Mutational analysis of a nanobody designed against a LysR-family regulator

The target was a regulatory helix-turn-helix protein of the LysR family from Pseudomonadota, or one domain of it.

Target sequence: MDWDNLRFFLELSRAKKLTVAARRLGVDHTTVARRVPALEKSLGQPLFIRDGSGYGPTEAGHRLLV

Starting nanobody, numbered sequentially along the chain: QVQLQESGGGLVQPGGSLRLSCAASGTPLFVGTTGWYRQAPGKERELVASINIRGRIKYAESVEGRFTISRDNVKNTLYLQMNSLKPEDTAMYYCRDYLFQSWGQGTQVTVSS

Folding the sequences together gives this model.
Amino acid sequence: MDWDNLRFFLELSRAKKLTVAARRLGVDHTTVARRVPALEKSLGQPLFIRDGSGYGPTEAGHRLLV
Amino acid sequence: QVQLQESGGGLVQPGGSLRLSCAASGTPLFVGTTGWYRQAPGKERELVASINIRGRIKYAESVEGRFTISRDNVKNTLYLQMNSLKPEDTAMYYCRDYLFQSWGQGTQVTVSS
Repeated sequence: MDWDNLRFFLELSRAKKLTVAARRLGVDHTTVARRVPALEKSLGQPLFIRDGSGYGPTEAGHRLLV
Repeated sequence: QVQLQESGGGLVQPGGSLRLSCAASGTPLFVGTTGWYRQAPGKERELVASINIRGRIKYAESVEGRFTISRDNVKNTLYLQMNSLKPEDTAMYYCRDYLFQSWGQGTQVTVSS
């Protein structure tokens, strides 16, 4: 488990878009696109649902944010 | 799924101390909100203490200043240090992992002279 992936999750949940989250984190958007699925794999749970160019939390994503 | 196992309960005199442990198996563990709940006979299960993904801790008012929650991510273990125990703390204590919606089987704490 790479615990640094949690901060990518937190920022994407706030920003709702990869490019916005990446900008706020100071990384390329491909970094966000790689690290969030890595977290989902390590947890065995999808945390986001894509909605066009945006991201919304799944039920597991909501539980992780509480 | 995560399996949770509480331990550390027992019989203790008023003013005594106990440390509860909740070990989790499976990966990853205690990442999101996790906590301790208790249920006394004839009462609803109530939150005792919790810690969230950001490390923010909450305590029930009745235990604040006496109980301390902590987690050890290396050992995948959640702890509850219970000091200055009172008879009203008598209950079955459960740990919960909110992400996985998991409960342990409980450990009994009895505070009696």

All structures and affinity outcomes here were computed, with no experimental measurements behind them.

The first mutant changed binder valine 31 to isoleucine in CDR1, and predicted affinity fell. Val31 had nestled against target Met1, Trp3, Leu6 and Leu64, whereas the mutant could not be placed reliably. This hydrophobic patch may have had little room for a larger side chain. The starting design remained the incumbent, the best design so far.

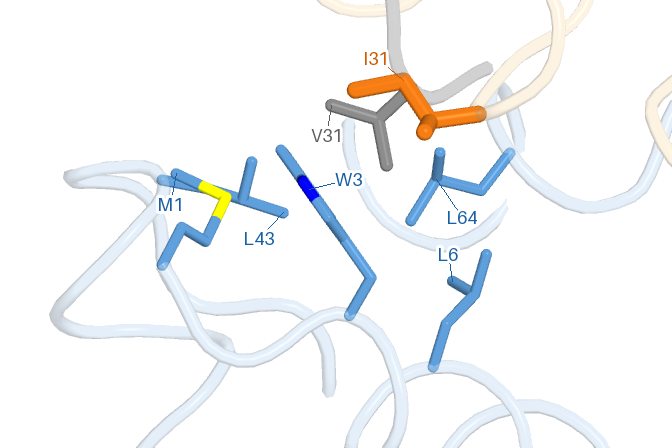
Valine 31 to isoleucine, with the old side chain gray, the new one orange and target Met1, Trp3, Leu6, Leu43 and Leu64 blue. The close-ups each come from a single predicted structure, whose polar contacts are dashed; the text goes by what most predictions agree on, which may be fewer bonds.

With tyrosine 98 to valine in CDR3, predicted affinity rose. The backbone of Tyr98 had hydrogen-bonded to target Arg63, which Val98 only grazed, so the contacts did not explain the gain. This mutant became the incumbent.

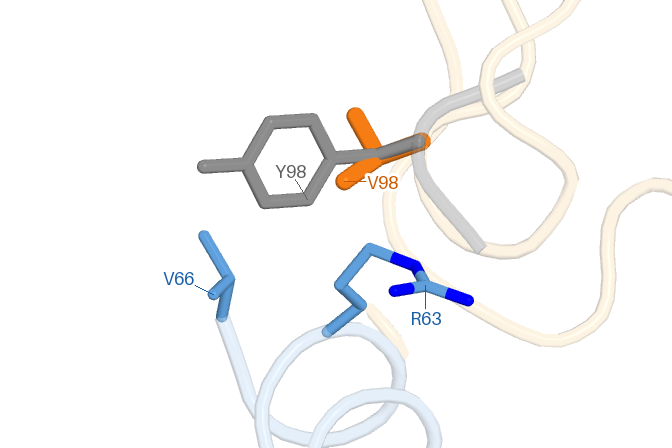
Tyrosine 98 to valine, beside target Arg63 and Val66.

Changing threonine 33 to serine in CDR1 made predicted affinity far lower. Thr33 had hydrogen-bonded to the backbone of target Val66, and the mutant had no dependable binding mode. Serine keeps the hydroxyl, so threonine's methyl group may have helped to orient it.

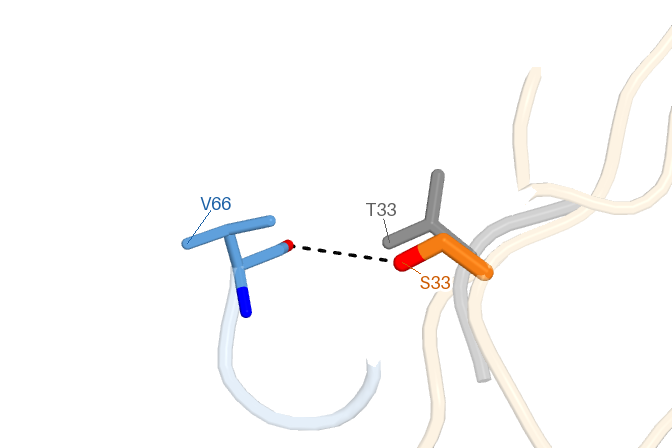
Threonine 33 to serine, near target Val66.

Mutation of valine 98 to tryptophan lowered predicted affinity. Trp98 restored the backbone hydrogen bond to target Arg63, which suggested that this bond was not enough to make a large residue worthwhile here.

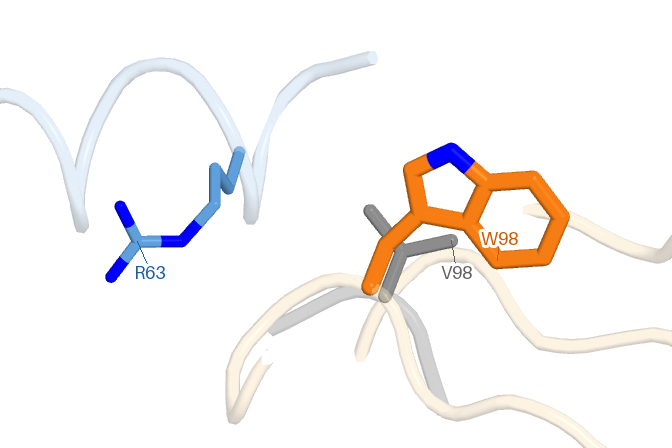
Valine 98 to tryptophan, beside target Arg63.

The next mutant carried glutamine 101 to asparagine in CDR3, and its predicted affinity was lower. Gln101 had rested against target Arg63, but Asn101 made no lasting contact, probably because its side chain was one methylene too short.

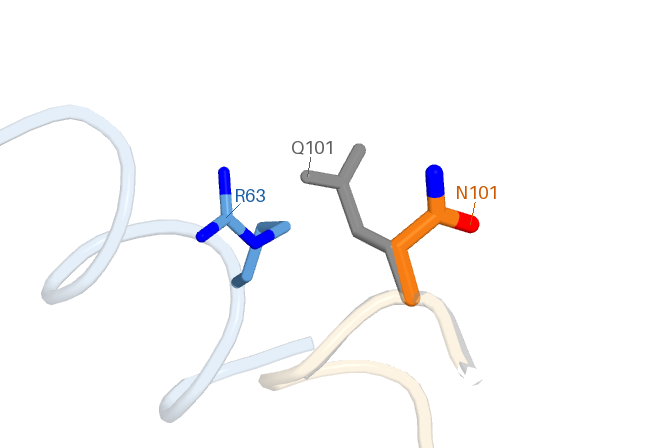
Glutamine 101 to asparagine, with target Arg63.

Leucine 29 to lysine in CDR1 was combined with leucine 99 to isoleucine in CDR3, and predicted affinity fell sharply. Leu29 had only brushed target Trp3, while Leu99 had lain against target Leu43, Ala60 and Leu64 and hydrogen-bonded through its backbone to Arg63. No reliable complex emerged. Altered branching at position 99 could have spoiled that fit, although neither mutation was tested alone.

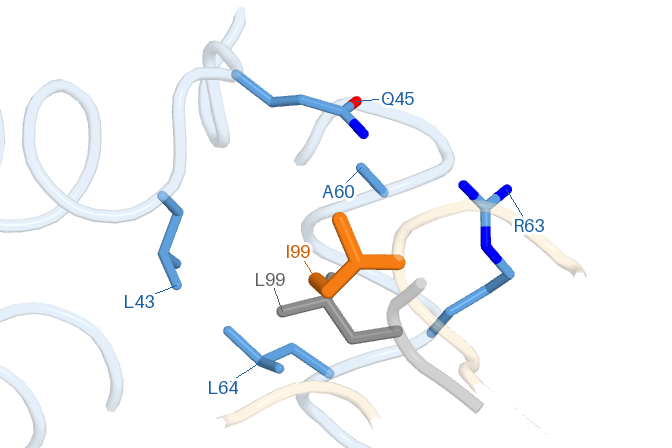
Leucine 99 to isoleucine, among target Leu43, Gln45, Ala60, Arg63 and Leu64.

Threonine 27 to isoleucine in CDR1 gave a much lower predicted affinity. Thr27 had merely skimmed target Ser42 and Leu43, yet the mutant's placement became uncertain. Such light contacts did not account for so large a loss.

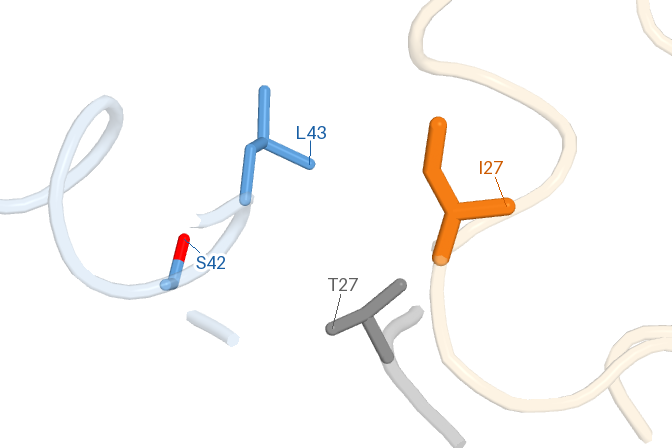
Threonine 27 to isoleucine near target Ser42 and Leu43, with the mutant laid onto the earlier design's pose.

After valine 98 to leucine, predicted affinity was lower. Leu98 made the backbone hydrogen bond to target Arg63 and also leaned on target Val66. Valine had now outperformed three larger residues despite touching the target less, perhaps because its compact, beta-branched side chain suited the shape of CDR3.

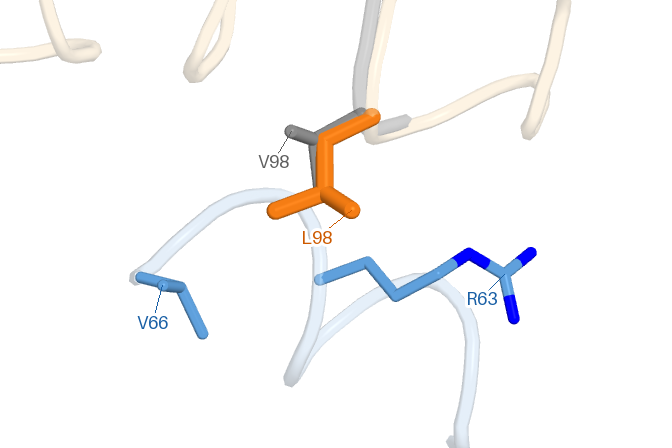
Valine 98 to leucine, beside target Arg63 and Val66.

Phenylalanine 100 to tyrosine in CDR3 raised predicted affinity. Phe100 had scarcely reached target Leu43 and Gln45, whereas Tyr100 hydrogen-bonded to the Leu43 backbone and settled against Gln45. Binder Val31 also gained contact with target Leu43. The added hydroxyl plausibly anchored a loosely placed ring, and the new incumbent carried both Val98 and Tyr100.

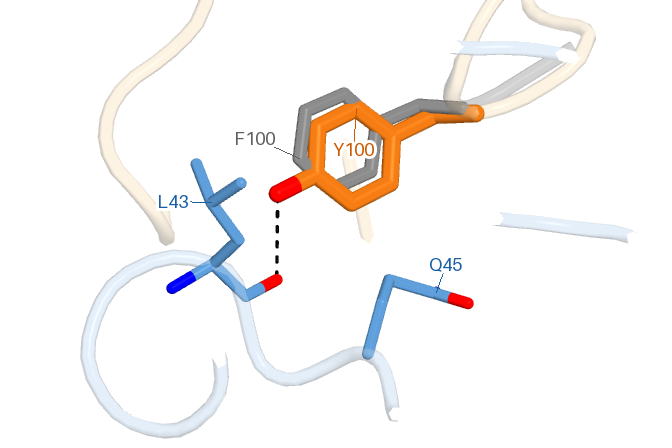
Phenylalanine 100 to tyrosine, with target Leu43 and Gln45.

Valine 31 to isoleucine was then tested on this incumbent, and predicted affinity fell. Ile31 kept target Met1, Trp3 and Leu43 but exchanged Leu6 for Leu64, and binder Arg54 lost contact with target Leu10. The extra carbon appeared to shift how the nanobody sat.

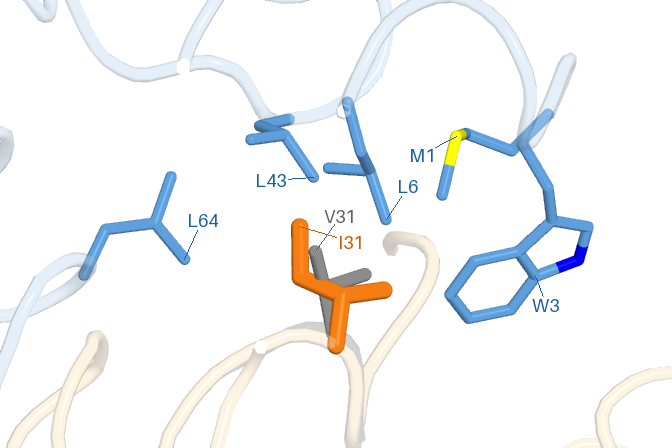
Valine 31 to isoleucine, among target Met1, Trp3, Leu6, Leu43 and Leu64.

For isoleucine 53 to phenylalanine in CDR2, predicted affinity was far lower. Ile53 had fitted against Phe9, Leu10 and Leu64 on the target's helices, and the mutant lacked a well-defined position. Although hydrophobic, the rigid ring was probably a poor match in shape.

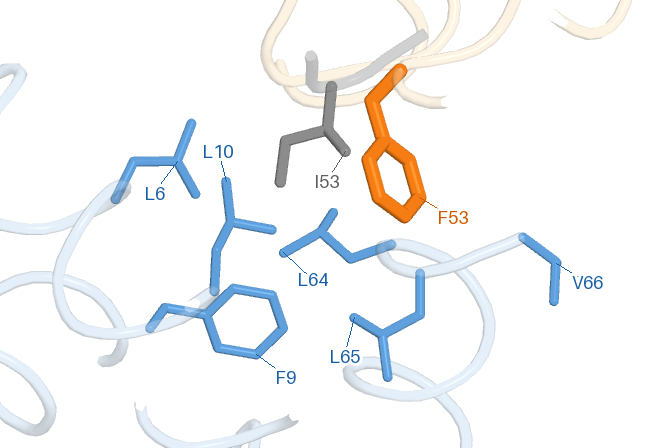
Isoleucine 53 to phenylalanine, with target residues including Phe9, Leu10 and Leu64.

Pairing valine 31 to isoleucine with glutamine 101 to tyrosine lowered predicted affinity greatly. Ile31 touched only target Leu6 and Leu64, while Tyr101 kept contact with target Arg63 and added a hydrogen bond to it. Binder Asn52 gained hydrogen bonds to the target backbone at Leu65 and Val66. However, binder Thr33 lost its bond to target Val66, and Leu99 and Tyr100 left target Ala60 and Gln45, respectively. The new bonds apparently did not compensate for the disrupted contacts.

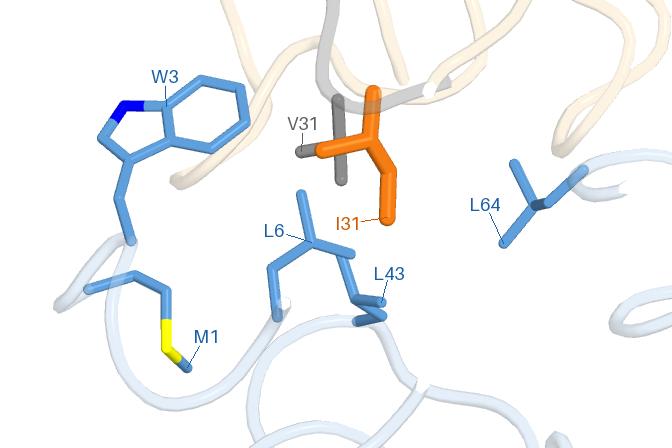
Valine 31 to isoleucine, shown with target Met1, Trp3, Leu6, Leu43 and Leu64.

When threonine 27 to valine accompanied tyrosine 100 to asparagine, predicted affinity fell steeply. No trustworthy complex was obtained. Thr27 had only grazed target Leu43, so losing the hold of Tyr100 on target Leu43 and Gln45 was a plausible cause, but position 27 had also been sensitive by itself.

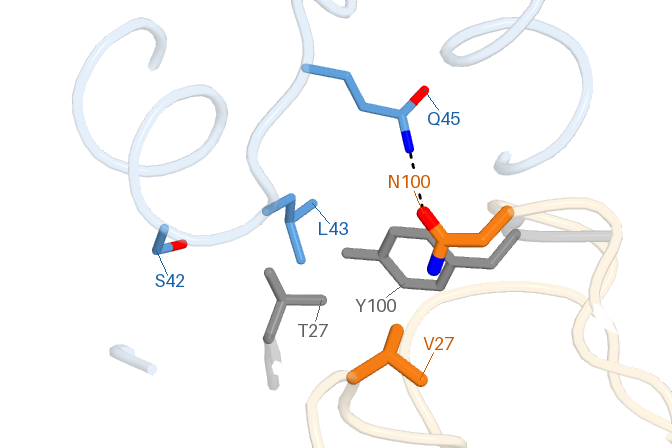
Tyrosine 100 to asparagine and threonine 27 to valine, near target Ser42, Leu43 and Gln45.

A mutant with isoleucine 53 to alanine and leucine 99 to lysine had far lower predicted affinity. The original side chains had together covered target Phe9, Leu10, Leu43, Ala60 and Leu64, and without them the binding mode was unresolved. Shortening one and placing a charge at the other could each have harmed packing on this nonpolar surface.

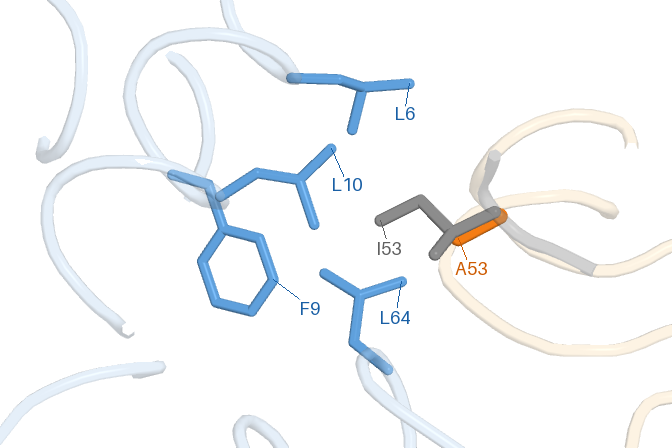
Isoleucine 53 to alanine near target Leu6, Phe9, Leu10 and Leu64, with the mutant laid onto the earlier design's pose.

Leucine 29 to serine gave a higher predicted affinity. Neither residue touched the target consistently, so the contacts offered no explanation, though a small polar residue may have suited this part of CDR1. Ser29 joined Val98 and Tyr100 in the incumbent.

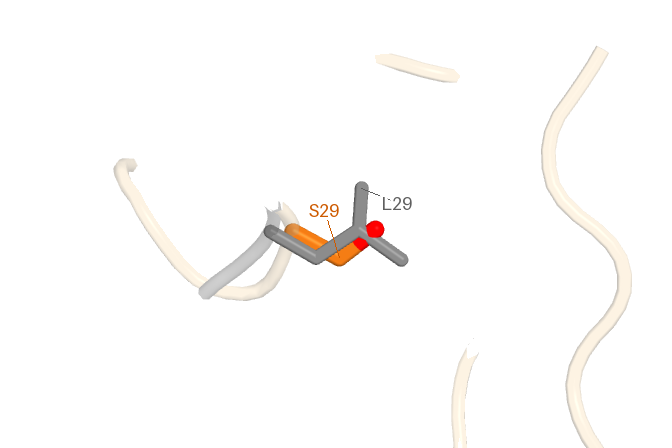
Leucine 29 to serine, with no target residue close enough to be drawn.

With threonine 33 to isoleucine, predicted affinity was much lower. Lacking a hydroxyl, Ile33 lost the hydrogen bond to target Val66 and found no steady partner. Binder Pro28, Leu99 and Tyr100 parted from target Met1, Ala60 and Gln45, respectively. Val98 instead met target Arg63, and Leu99 engaged target Leu43 and Gln45, suggesting that the interface had slipped.

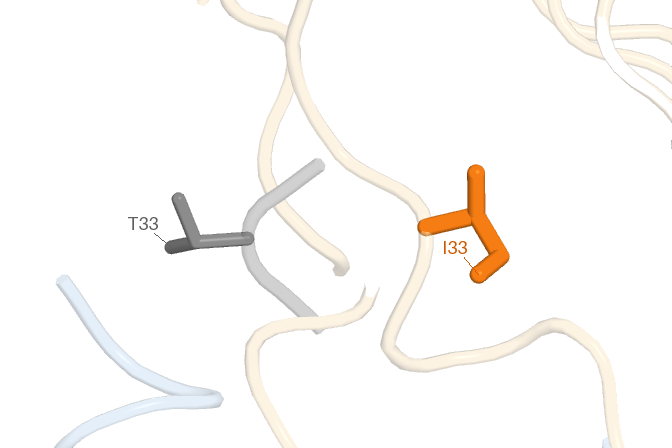
Threonine 33 to isoleucine, with the old binder laid onto the new pose and no target residue near enough to be drawn.

Tyrosine 100 to lysine caused a large fall in predicted affinity. Lys100 lost the hydrogen bond to target Leu43 and only brushed Gln45, and binder Thr33 lost its bond to target Val66. Val98 and Leu99 gained the same contacts as in the preceding mutant. A flexible, charged chain seemed unable to replace the hydroxyl-bearing ring.

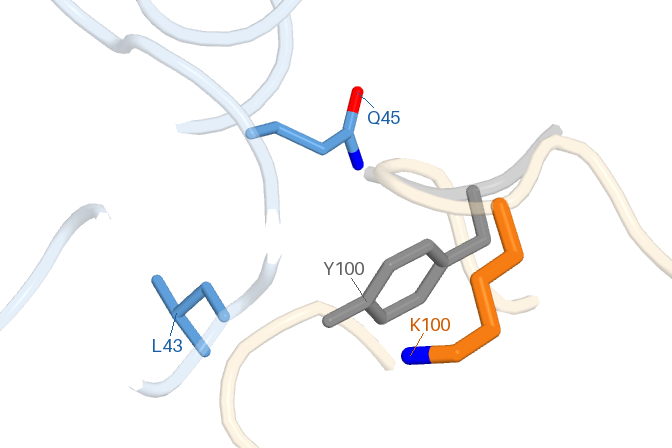
Tyrosine 100 to lysine, beside target Leu43 and Gln45.

Threonine 27 to isoleucine was combined with threonine 33 to arginine, and predicted affinity rose. Like Thr27, Ile27 only skimmed target Ser42 and Leu43. Arg33 preserved the hydrogen bond to the backbone of target Val66 and also lay against that residue, as a long hydrogen-bond donor can. This may have helped, but Arg33 was never tested alone, and Ile27 alone had been strongly unfavorable in an earlier design. The gain therefore belonged to the pair, and both entered the incumbent.

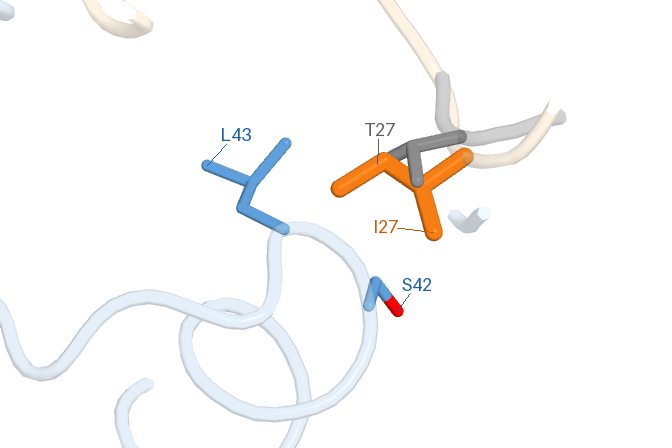
Threonine 27 to isoleucine, near target Ser42 and Leu43.

Valine 31 to tyrosine together with glutamine 101 to tyrosine left predicted affinity far lower. Val31 had been surrounded by target Met1, Trp3, Leu6, Leu43 and Leu64, and Gln101 had rested on target Arg63. The mutant could not be positioned with confidence. Crowding at position 31 would agree with the isoleucine results, although Tyr101 may have contributed.

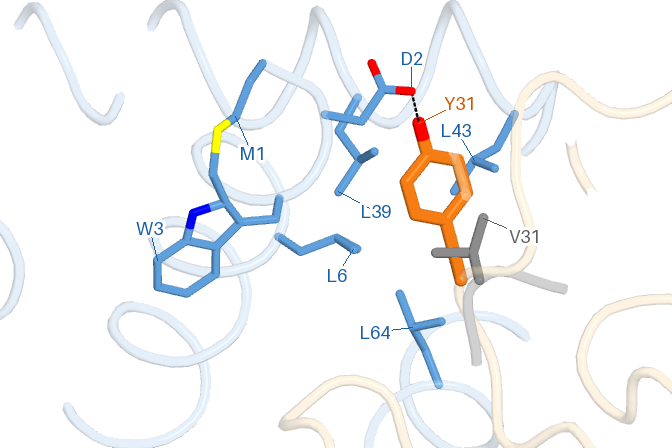
Valine 31 to tyrosine, among target residues including Met1, Trp3, Leu6, Leu43 and Leu64.

The best design overall carried threonine 27 to isoleucine, leucine 29 to serine, threonine 33 to arginine, tyrosine 98 to valine and phenylalanine 100 to tyrosine. Its predicted affinity was far higher than that of the starting nanobody, and its interface was modelled with confidence.

Final sequence: QVQLQESGGGLVQPGGSLRLSCAASGIPSFVGRTGWYRQAPGKERELVASINIRGRIKYAESVEGRFTISRDNVKNTLYLQMNSLKPEDTAMYYCRDVLYQSWGQGTQVTVSS

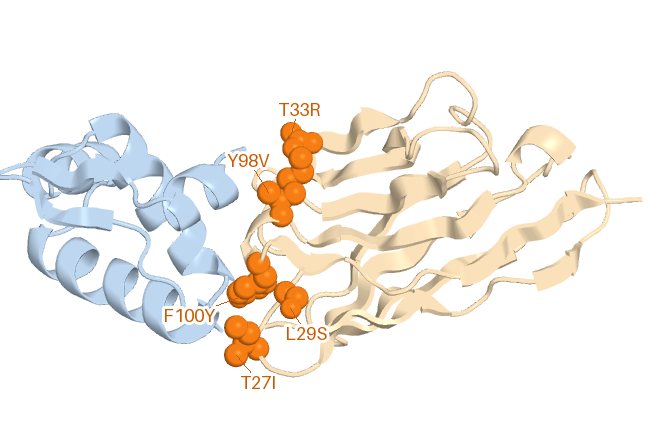
The whole final complex, with the target pale blue, the binder pale orange and side chains that differ from the start as orange spheres.

Overall, the predictions favored a binder that covered the target's hydrophobic surface with closely fitting aliphatic side chains: Val31 against target Met1, Trp3, Leu6 and Leu43, Ile53 against target Phe9 and Leu10, and Leu99 against target Ala60, with all three meeting target Leu64. Binder Pro28 and framework Asn73 added contacts with target Met1 and Trp3. Around this core, the predictions favored side chains that could both pack and hydrogen-bond to the target backbone, namely Arg33 at target Val66 and Tyr100 at target Leu43 and Gln45. They also preferred the reach of Gln101 toward target Arg63, a compact valine at position 98 and serine at 29, with Ile27 supported only alongside Arg33. The changes they disfavored were extra bulk at 31, 53 or 98, serine or isoleucine at 33, lysine at 100, shortening at 101 and the paired mutations that replaced Leu99.